Target, the tail terminator from Terapinvirus: MTEAVVDIEFPMELSNELLDSILVTAFDGDVGGSNYWLAGAEVSIDRKDTGGPYSYTRWVAVDIKYTDSGSEEPEDEDDELHEFRLDAEAIARGLRTVIKRKREDGKPSDRAKHVLEALVTNDGGMIDADDADLIVQYAVFGKAVFG

Starting nanobody, numbered sequentially along its chain: QVQLVESGGGLVQPGGSLRLSCAASGSISSSNYMGWYRQAPGKQRELVAHIRGKILTVYADSVKGRFTISRDNAKNTVYLQMNSLKPEDTAVYYCNERSTKSLLDLLDPNAGDSSWGQGTQVTVSS

A model of the two together, with the target as the first chain:
């Protein structure tokens, strides 16, 4: 018995607006988004790519720090502090990973469908704090590690 | 309406340190950015550092590694620890609070809705 398969590759550019929205949402508030497992986050903007002092052609990154335990500081000598650069390419990887997640029955998860819709419509307002956190964790770890 | 009160400026020798404080009156959302701009004589106001929530920071390249911004949300206060001060850090430092949904707006002192302190003079001179 053979089922018909539709294989679709749909390359899309990650807009600066959507990237900015995901990053802002990921770091929103004291305990929302990814803040609960991060030790630090620092914005990096490449000013050399702009057409003027306040105009940018691309985002560069948010440089994050995290411990193995997810604490603000290493808890002991075995709890290492790590650094990771969340650039546009990393966030694109996170988006792809979230969108490809399947339920046990092989169908796309509700989150995969939701995030895909946000990407296709370029609507960062659809991305909530939990979505943004998973995108970040998948960008960093390839899976959900915290939470 | 938010009012911002800075303190901690002064005269210091090169290599010295200062700690600026900015207390905000009224209620400030943890989603708002608080931070510092500076203006030297004859120059435009420029970003020094901003923080949103507890951990998301933005620094000007010229101060990275020397300045550290932190925030006490319970006290509505931000701090700027300035180490390894140089004569080129001499300026009036302005506390700023802004409501924006774009990290890129922080580079433009005139973007979005914002509140400004009165400024505090930092002078680095031998």
């Amino acid at each position: 018995m053979t089922e018909a398969v539709v294989d679709i590759e749909f390359p899309m550019e990650l807009s600066n607006e959507l990237l900015d929205s995901i990053l802002v949402t990921a770091f929103d508030g004291d305990v929302g988004g990814s803040n609960y497992w991060l030790a630090g986050a620092e914005v990096s903007i490449d000013r050399k790519d702009t057409g003027g002092p306040y105009s940018y052609t691309r985002w560069v990154a948010v440089d994050i720090k995290y411990t193995d335990s997810g604490s603000e500081e290493p808890e002991d000598e075995d709890d290492e502090l790590h650094e990771f650069r969340l650039d546009a390419e990393a966030i694109a990887r996170g988006l792809r990973t979230v969108i490809k997640r399947k339920r046990e029955d092989g169908k796309p998860s509700d989150r995969a469908k939701h995030v895909l819709e946000a990407l296709v419509t370029n609507d960062g307002g659809m991305i909530d704090a939990d979505d943004a956190d998973l995108i970040v964790q998948y960008a960093v770890f390839g899976k959900a590690v915290f939470g | 309406q938010v009012q911002l009160v800075e303190s901690g400026g002064g005269l210091v020798q090169p290599g010295g340190s200062l700690r600026l404080s900015c207390a905000a009156s009224g209620s400030i959302s943890s989603s708002n950015y608080m931070g510092w701009y500076r203006q030297a004589p004859g120059k435009q106001r420029e970003l020094v550092a901003h923080i949103r929530g507890k951990i998301l920071t933005v620094y000007a390249d010229s101060v990275k590694g020397r300045f550290t911004i932190s925030r006490d949300n319970a006290k509505n206060t931000v701090y700027l620890q300035m180490n390894s001060l140089k004569p080129e850090d001499t300026a009036v430092y302005y506390c700023n609070e802004r409501s924006t949904k774009s990290l890129l707006d922080l580079l433009d002192p005139n973007a979005g809705d914002s509140s400004w302190g009165q400024g505090t003079q930092v002078t680095v001179s031998s």

All structures and changes in binding described here are computed predictions, not measurements.

## Mutant 1: L104F

Is L104F predicted to weaken or strengthen binding to the target?

Neither; it holds steady. In the binder's CDR3 loop, Leu104 rests against target Ile45 and Tyr56, while the larger phenylalanine reaches target Asn16, Asp20, Thr57 and Trp59 instead. One patch seems to be traded for another of similar worth. The starting design remains the template, the best design so far.

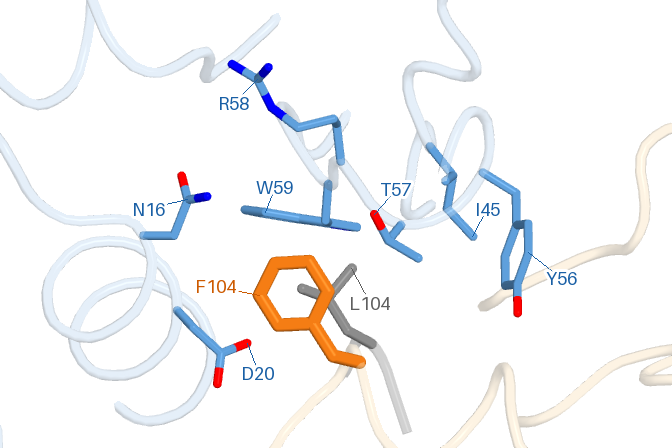
L104F near target Asn16, Asp20, Ile45, Tyr56 and Trp59, with the old side chain gray, the new one orange and target residues blue. The close-ups each come from a single predicted structure, whose polar contacts are dashed; the discussion ignores those that don't recur across predictions.

## Mutant 2: I55L/V58R

Assume I55L/V58R is introduced into CDR2. Is binding predicted to drop?

No, it is predicted to stay level. Leu55 keeps isoleucine's contacts with target Asn35 and Leu38, but loses Gly40 and a backbone hydrogen bond to Ala41. Arg58, longer than valine, touches target Ile45 as well as Val43. Gains and losses may cancel, and neither change is kept.

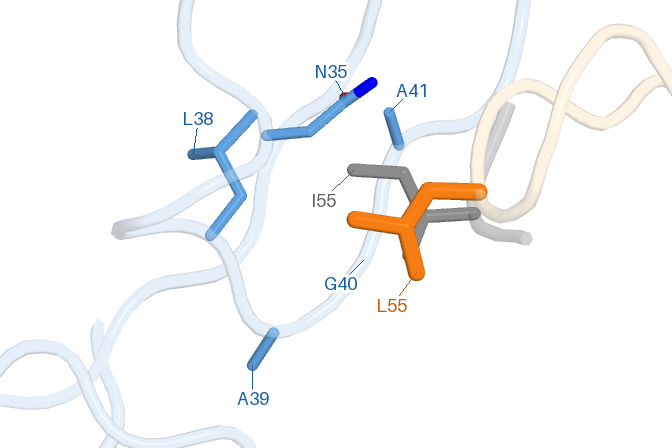
I55L beside target Asn35, Leu38, Gly40 and Ala41.

## Mutant 3: L104D/D108G

Suppose L104D/D108G is present. Would the nanobody be expected to bind more poorly?

No, about as well as before. Asp104 exchanges leucine's hydrophobic contacts for a salt bridge to target Arg58, but sits near the like charge of target Asp20, which may offset the attraction. Further along CDR3, Gly108 gives up aspartate's contact with target Tyr54. The template stays.

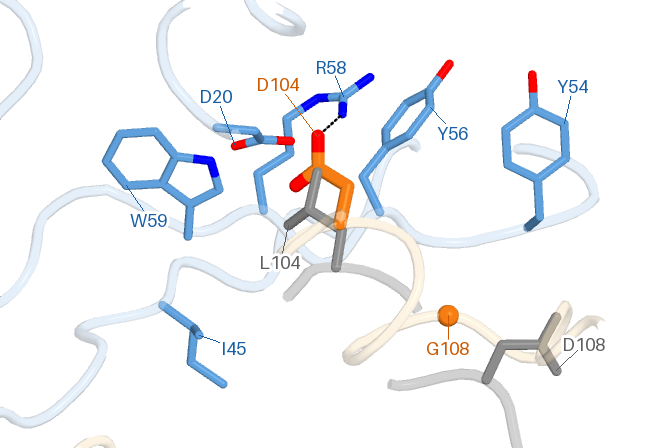
L104D/D108G with target Asp20, Ile45, Tyr54, Tyr56 and Arg58.

## Mutant 4: S30F

Which direction does predicted binding move with S30F?

Nowhere; it stays flat. Ser30 in CDR1 only grazes target Gly29 and Asp30. Phenylalanine leans on that aspartate, which loses its hydrogen bond from binder Asn73. A nonpolar ring may have little to offer this acidic loop, and the change is dropped.

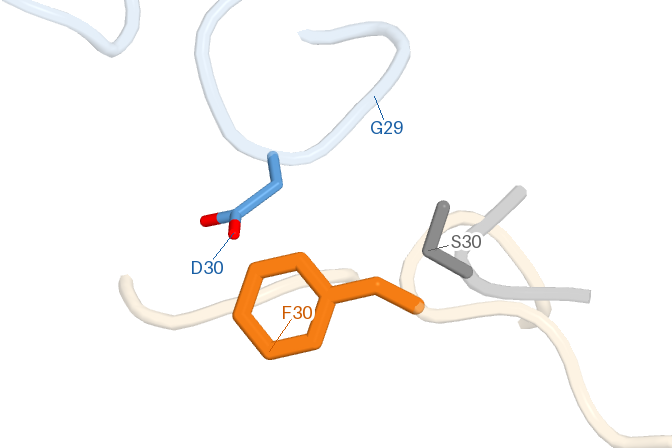
S30F next to target Gly29 and Asp30.

## Mutant 5: S30P/V58R

Which word fits the modelled binding of S30P/V58R: stronger or weaker?

Neither; it is about equal. Proline sits more snugly than serine against target Gly29 and Asp30, and binder Arg58 again adds target Ile45 to valine's contact with Val43. Extra contact at these spots apparently counts for little, so the template is unchanged.

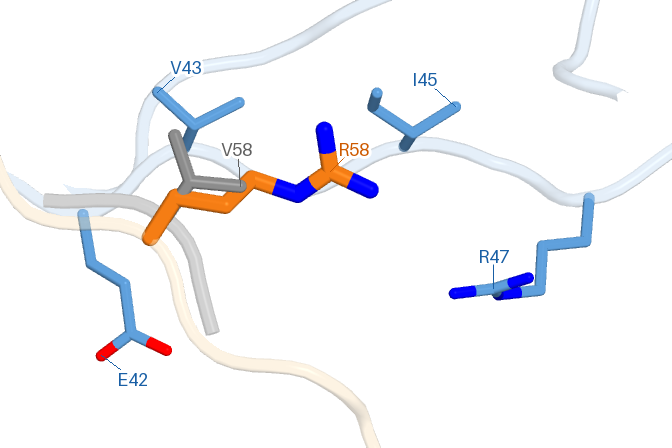
V58R alongside target Glu42, Val43, Ile45 and Arg47.

## Mutant 6: S31Y/Y59L

Does S31Y/Y59L weaken or strengthen computed binding?

Neither; it is steady. In CDR1, Ser31's hydrogen bond to target Asp28 gives way to a tyrosine lying against target Asp30. In CDR2, Leu59 touches target Glu42 as Tyr59 does, suggesting that simple contact there needs no ring. Neither change carries forward.

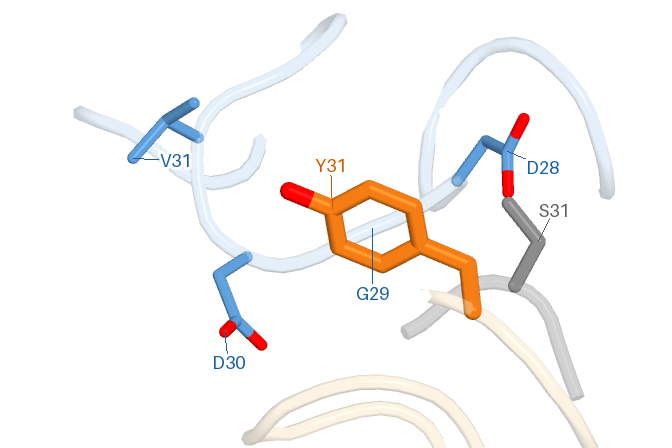
S31Y by target Asp28, Gly29, Asp30 and Val31.

## Mutant 7: L56S

Assume L56S is introduced. Is binding predicted to drop?

Yes, it is predicted to drop sharply. Leu56 in CDR2 nestles among target Phe27, Ala41 and Val43, a hydrophobic patch formed by a helix and a strand. The serine mutant cannot be placed reliably on the target, so its contacts are unknown. A small polar side chain probably leaves that patch unfilled. The template keeps leucine.

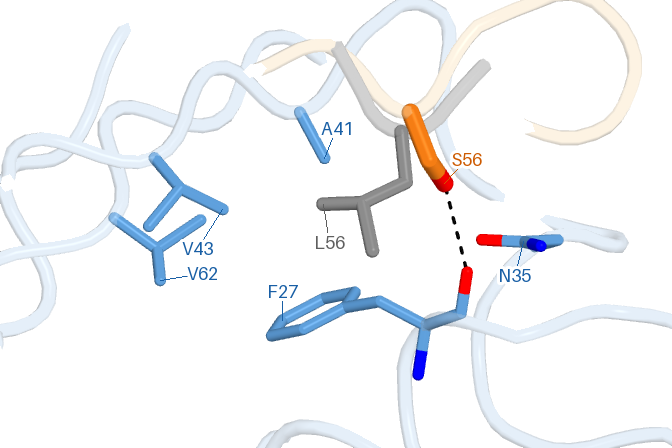
The site of L56S, with target Phe27, Ala41, Val43 and Val62.

## Mutant 8: S30M/L56A

Suppose S30M/L56A is present. Would the nanobody be a poorer binder in the prediction?

Yes, a far poorer one, and it is discarded. No dependable bound structure emerges to show what Met30 or Ala56 touches. Since the lightly engaged Ser30 tolerates other replacements, suspicion falls on removing Leu56 from its hydrophobic patch. Alanine is nonpolar but presumably too short, though this pair does not isolate it.

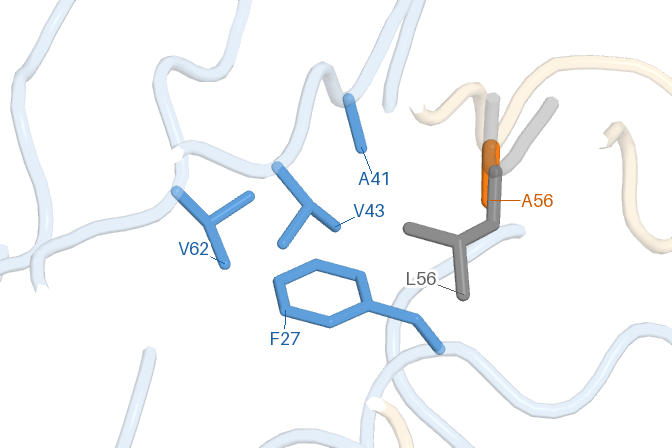
The site of L56A, with target Phe27, Ala41, Val43 and Val62.

## Mutant 9: Y59H

Which direction does modelled binding move with Y59H?

Upward. Tyr59 merely rests against target Glu42, whereas histidine also hydrogen-bonds to it through both side chain and backbone. Binder Thr57 gains a hydrogen bond to the same glutamate. The smaller polar ring likely lets these donors gather around the acidic group. This mutant becomes the template.

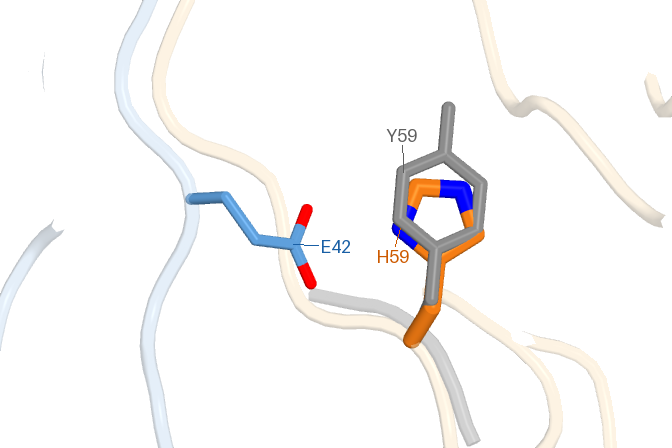
Y59H facing target Glu42.

## Mutant 10: R52G/K101R

Which word fits the predicted binding of R52G/K101R: stronger or weaker?

Stronger. Glycine removes CDR2 Arg52's salt bridge to target Asp28 and its contact with Val24. In CDR3, Lys101 only brushes target Asp20 and Val24, while Arg101 hydrogen-bonds to the Asp28 backbone. Arginine may approach this loop better from position 101, but some contacts elsewhere vanish, so the gain is not fully explained. Both changes join the template, with neither credited alone.

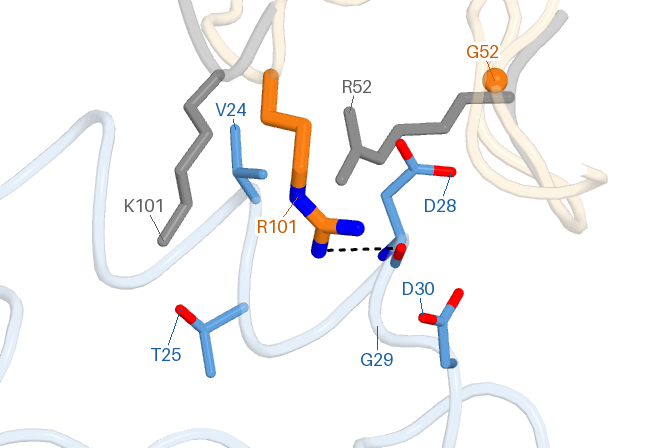
R52G/K101R around target Val24, Asp28 and Asp30.

## Mutant 11: H59Y/L106F

Is H59Y/L106F expected to weaken or strengthen binding?

It is expected to weaken it. Restoring tyrosine removes the hydrogen bonds from binder His59 and Thr57 to target Glu42. In CDR3, Leu106 skims target Val43, and phenylalanine finds no lasting partner. The reversal at position 59 is the likelier cause, given mutant 9. The template stands.

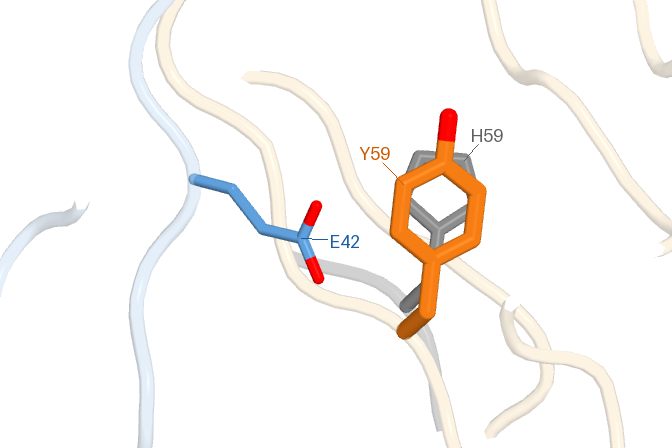
H59Y opposite target Glu42.

## Mutant 12: H59Y/L107V

Assume H59Y/L107V is introduced. Is binding predicted to drop?

Yes, it is predicted to fall. Tyr59 again touches target Glu42 without the hydrogen bonds, and shortening CDR3 Leu107 to valine shifts its contact from target Ile45 to Tyr56. The missing bonds could account for the decline, leaving valine's own effect uncertain. Neither change is kept.

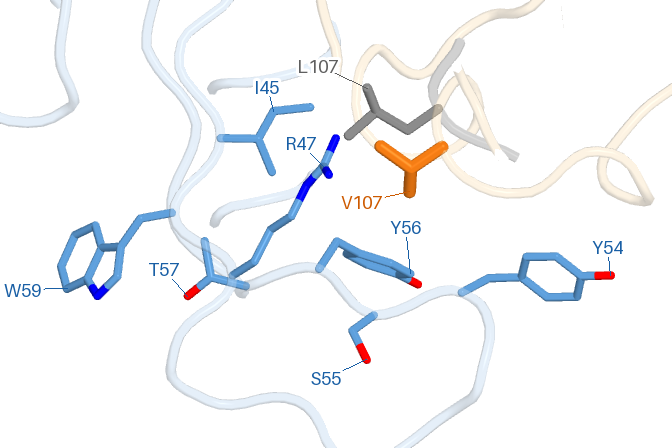
L107V near target Ile45, Arg47, Tyr54 and Tyr56.

## Mutant 13: L56I/L107P

Suppose L56I/L107P is present. Would the nanobody be modelled as a poorer binder?

Yes, a poorer one. Ile56 retains target Phe27 and Val43 but meets Asp28 in place of Ala41. Pro107 loses leucine's contact with target Ile45 and scarcely reaches Tyr54. Isoleucine's branching may fit the patch less well, or proline may distort CDR3; the pair cannot distinguish these. Both leucines stay.

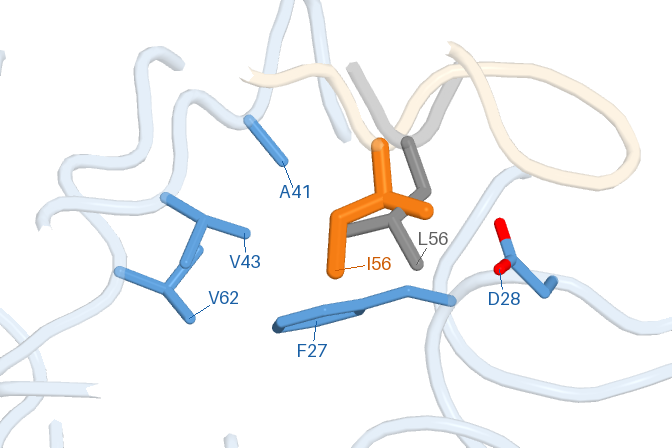
L56I among target Phe27, Asp28, Ala41 and Val43.

## Mutant 14: G52I/L104F

Which direction does computed binding move with G52I/L104F?

Upward. Ile52 settles against target Asp28, which glycine hardly reaches. Leu104 in this template offers a backbone hydrogen bond to target Asp20; Phe104 instead spreads across target Asn16, Asp20, Thr57, Trp59 and Val60, with a backbone hydrogen bond to that threonine. Because L104F alone is neutral in mutant 1, the gain may come from Ile52, the altered background or the combination. Both changes enter the template.

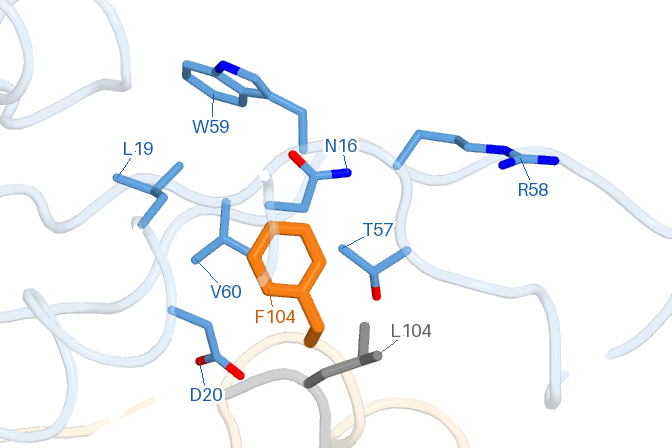
L104F amid target Asn16, Asp20, Thr57, Trp59 and Val60.

## Mutant 15: I52N

Which word fits the expected binding of I52N: stronger or weaker?

Neither; it is about equal. Asparagine replaces isoleucine's contact with target Asp28 by a hydrogen bond to the backbone of target Phe27. Polar and nonpolar side chains seem to serve similarly here, and the template keeps Ile52.

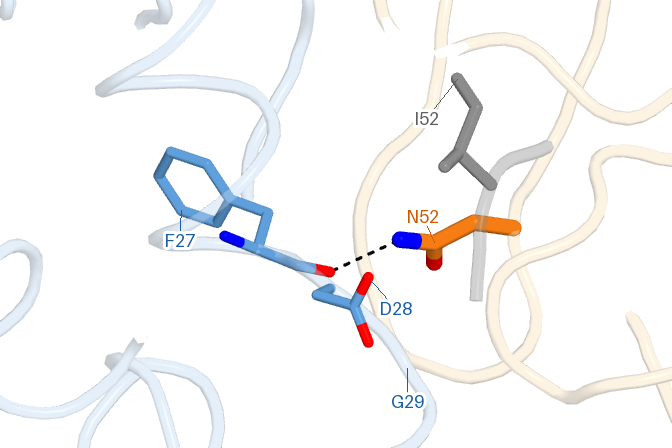
I52N beside target Phe27, Asp28 and Gly29.

## What this target wants from a binder

The best design is mutant 14, which carries R52I/Y59H/K101R/L104F relative to the start. It is predicted to bind far better than the starting nanobody, and its interface is modelled with confidence.

Its sequence: QVQLVESGGGLVQPGGSLRLSCAASGSISSSNYMGWYRQAPGKQRELVAHIIGKILTVHADSVKGRFTISRDNAKNTVYLQMNSLKPEDTAVYYCNERSTRSLFDLLDPNAGDSSWGQGTQVTVSS

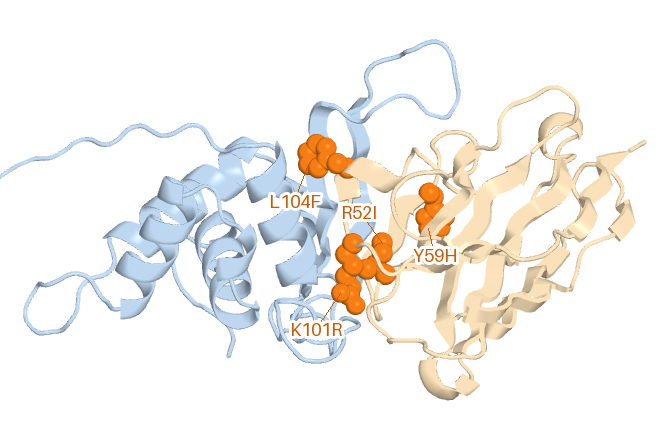
The whole final complex, with the target pale blue, the binder pale orange and side chains that differ from the start as orange spheres.

The predictions favor a CDR2 laid along the target strand from Ala41 to Val43, held by backbone hydrogen bonds from binder Thr57. Position 56 appears to need leucine's bulk against target Phe27, Ala41, Val43 and Val62. Position 59 does best with histidine, which hydrogen-bonds to target Glu42.

In CDR3, the favored design meets target Asp20 with hydrogen bonds from Ser102 and the Leu103 backbone, and target Asp28 with a salt bridge from Arg101. Hydrophobic side chains cover the neighboring surface: Leu103 on target Leu23 and Val24, Phe104 by target Trp59, and Leu106 and Leu107 on target Ile45. Arg101 and Phe104 are supported only together with changes at binder position 52, where isoleucine and asparagine fare alike.

Above all, the predictions argue against a small residue at binder position 56. They also disfavor returning His59 to tyrosine and the L56I/L107P pair, while the changes tried at binder positions 30, 31, 55 and 58 bring no predicted gain.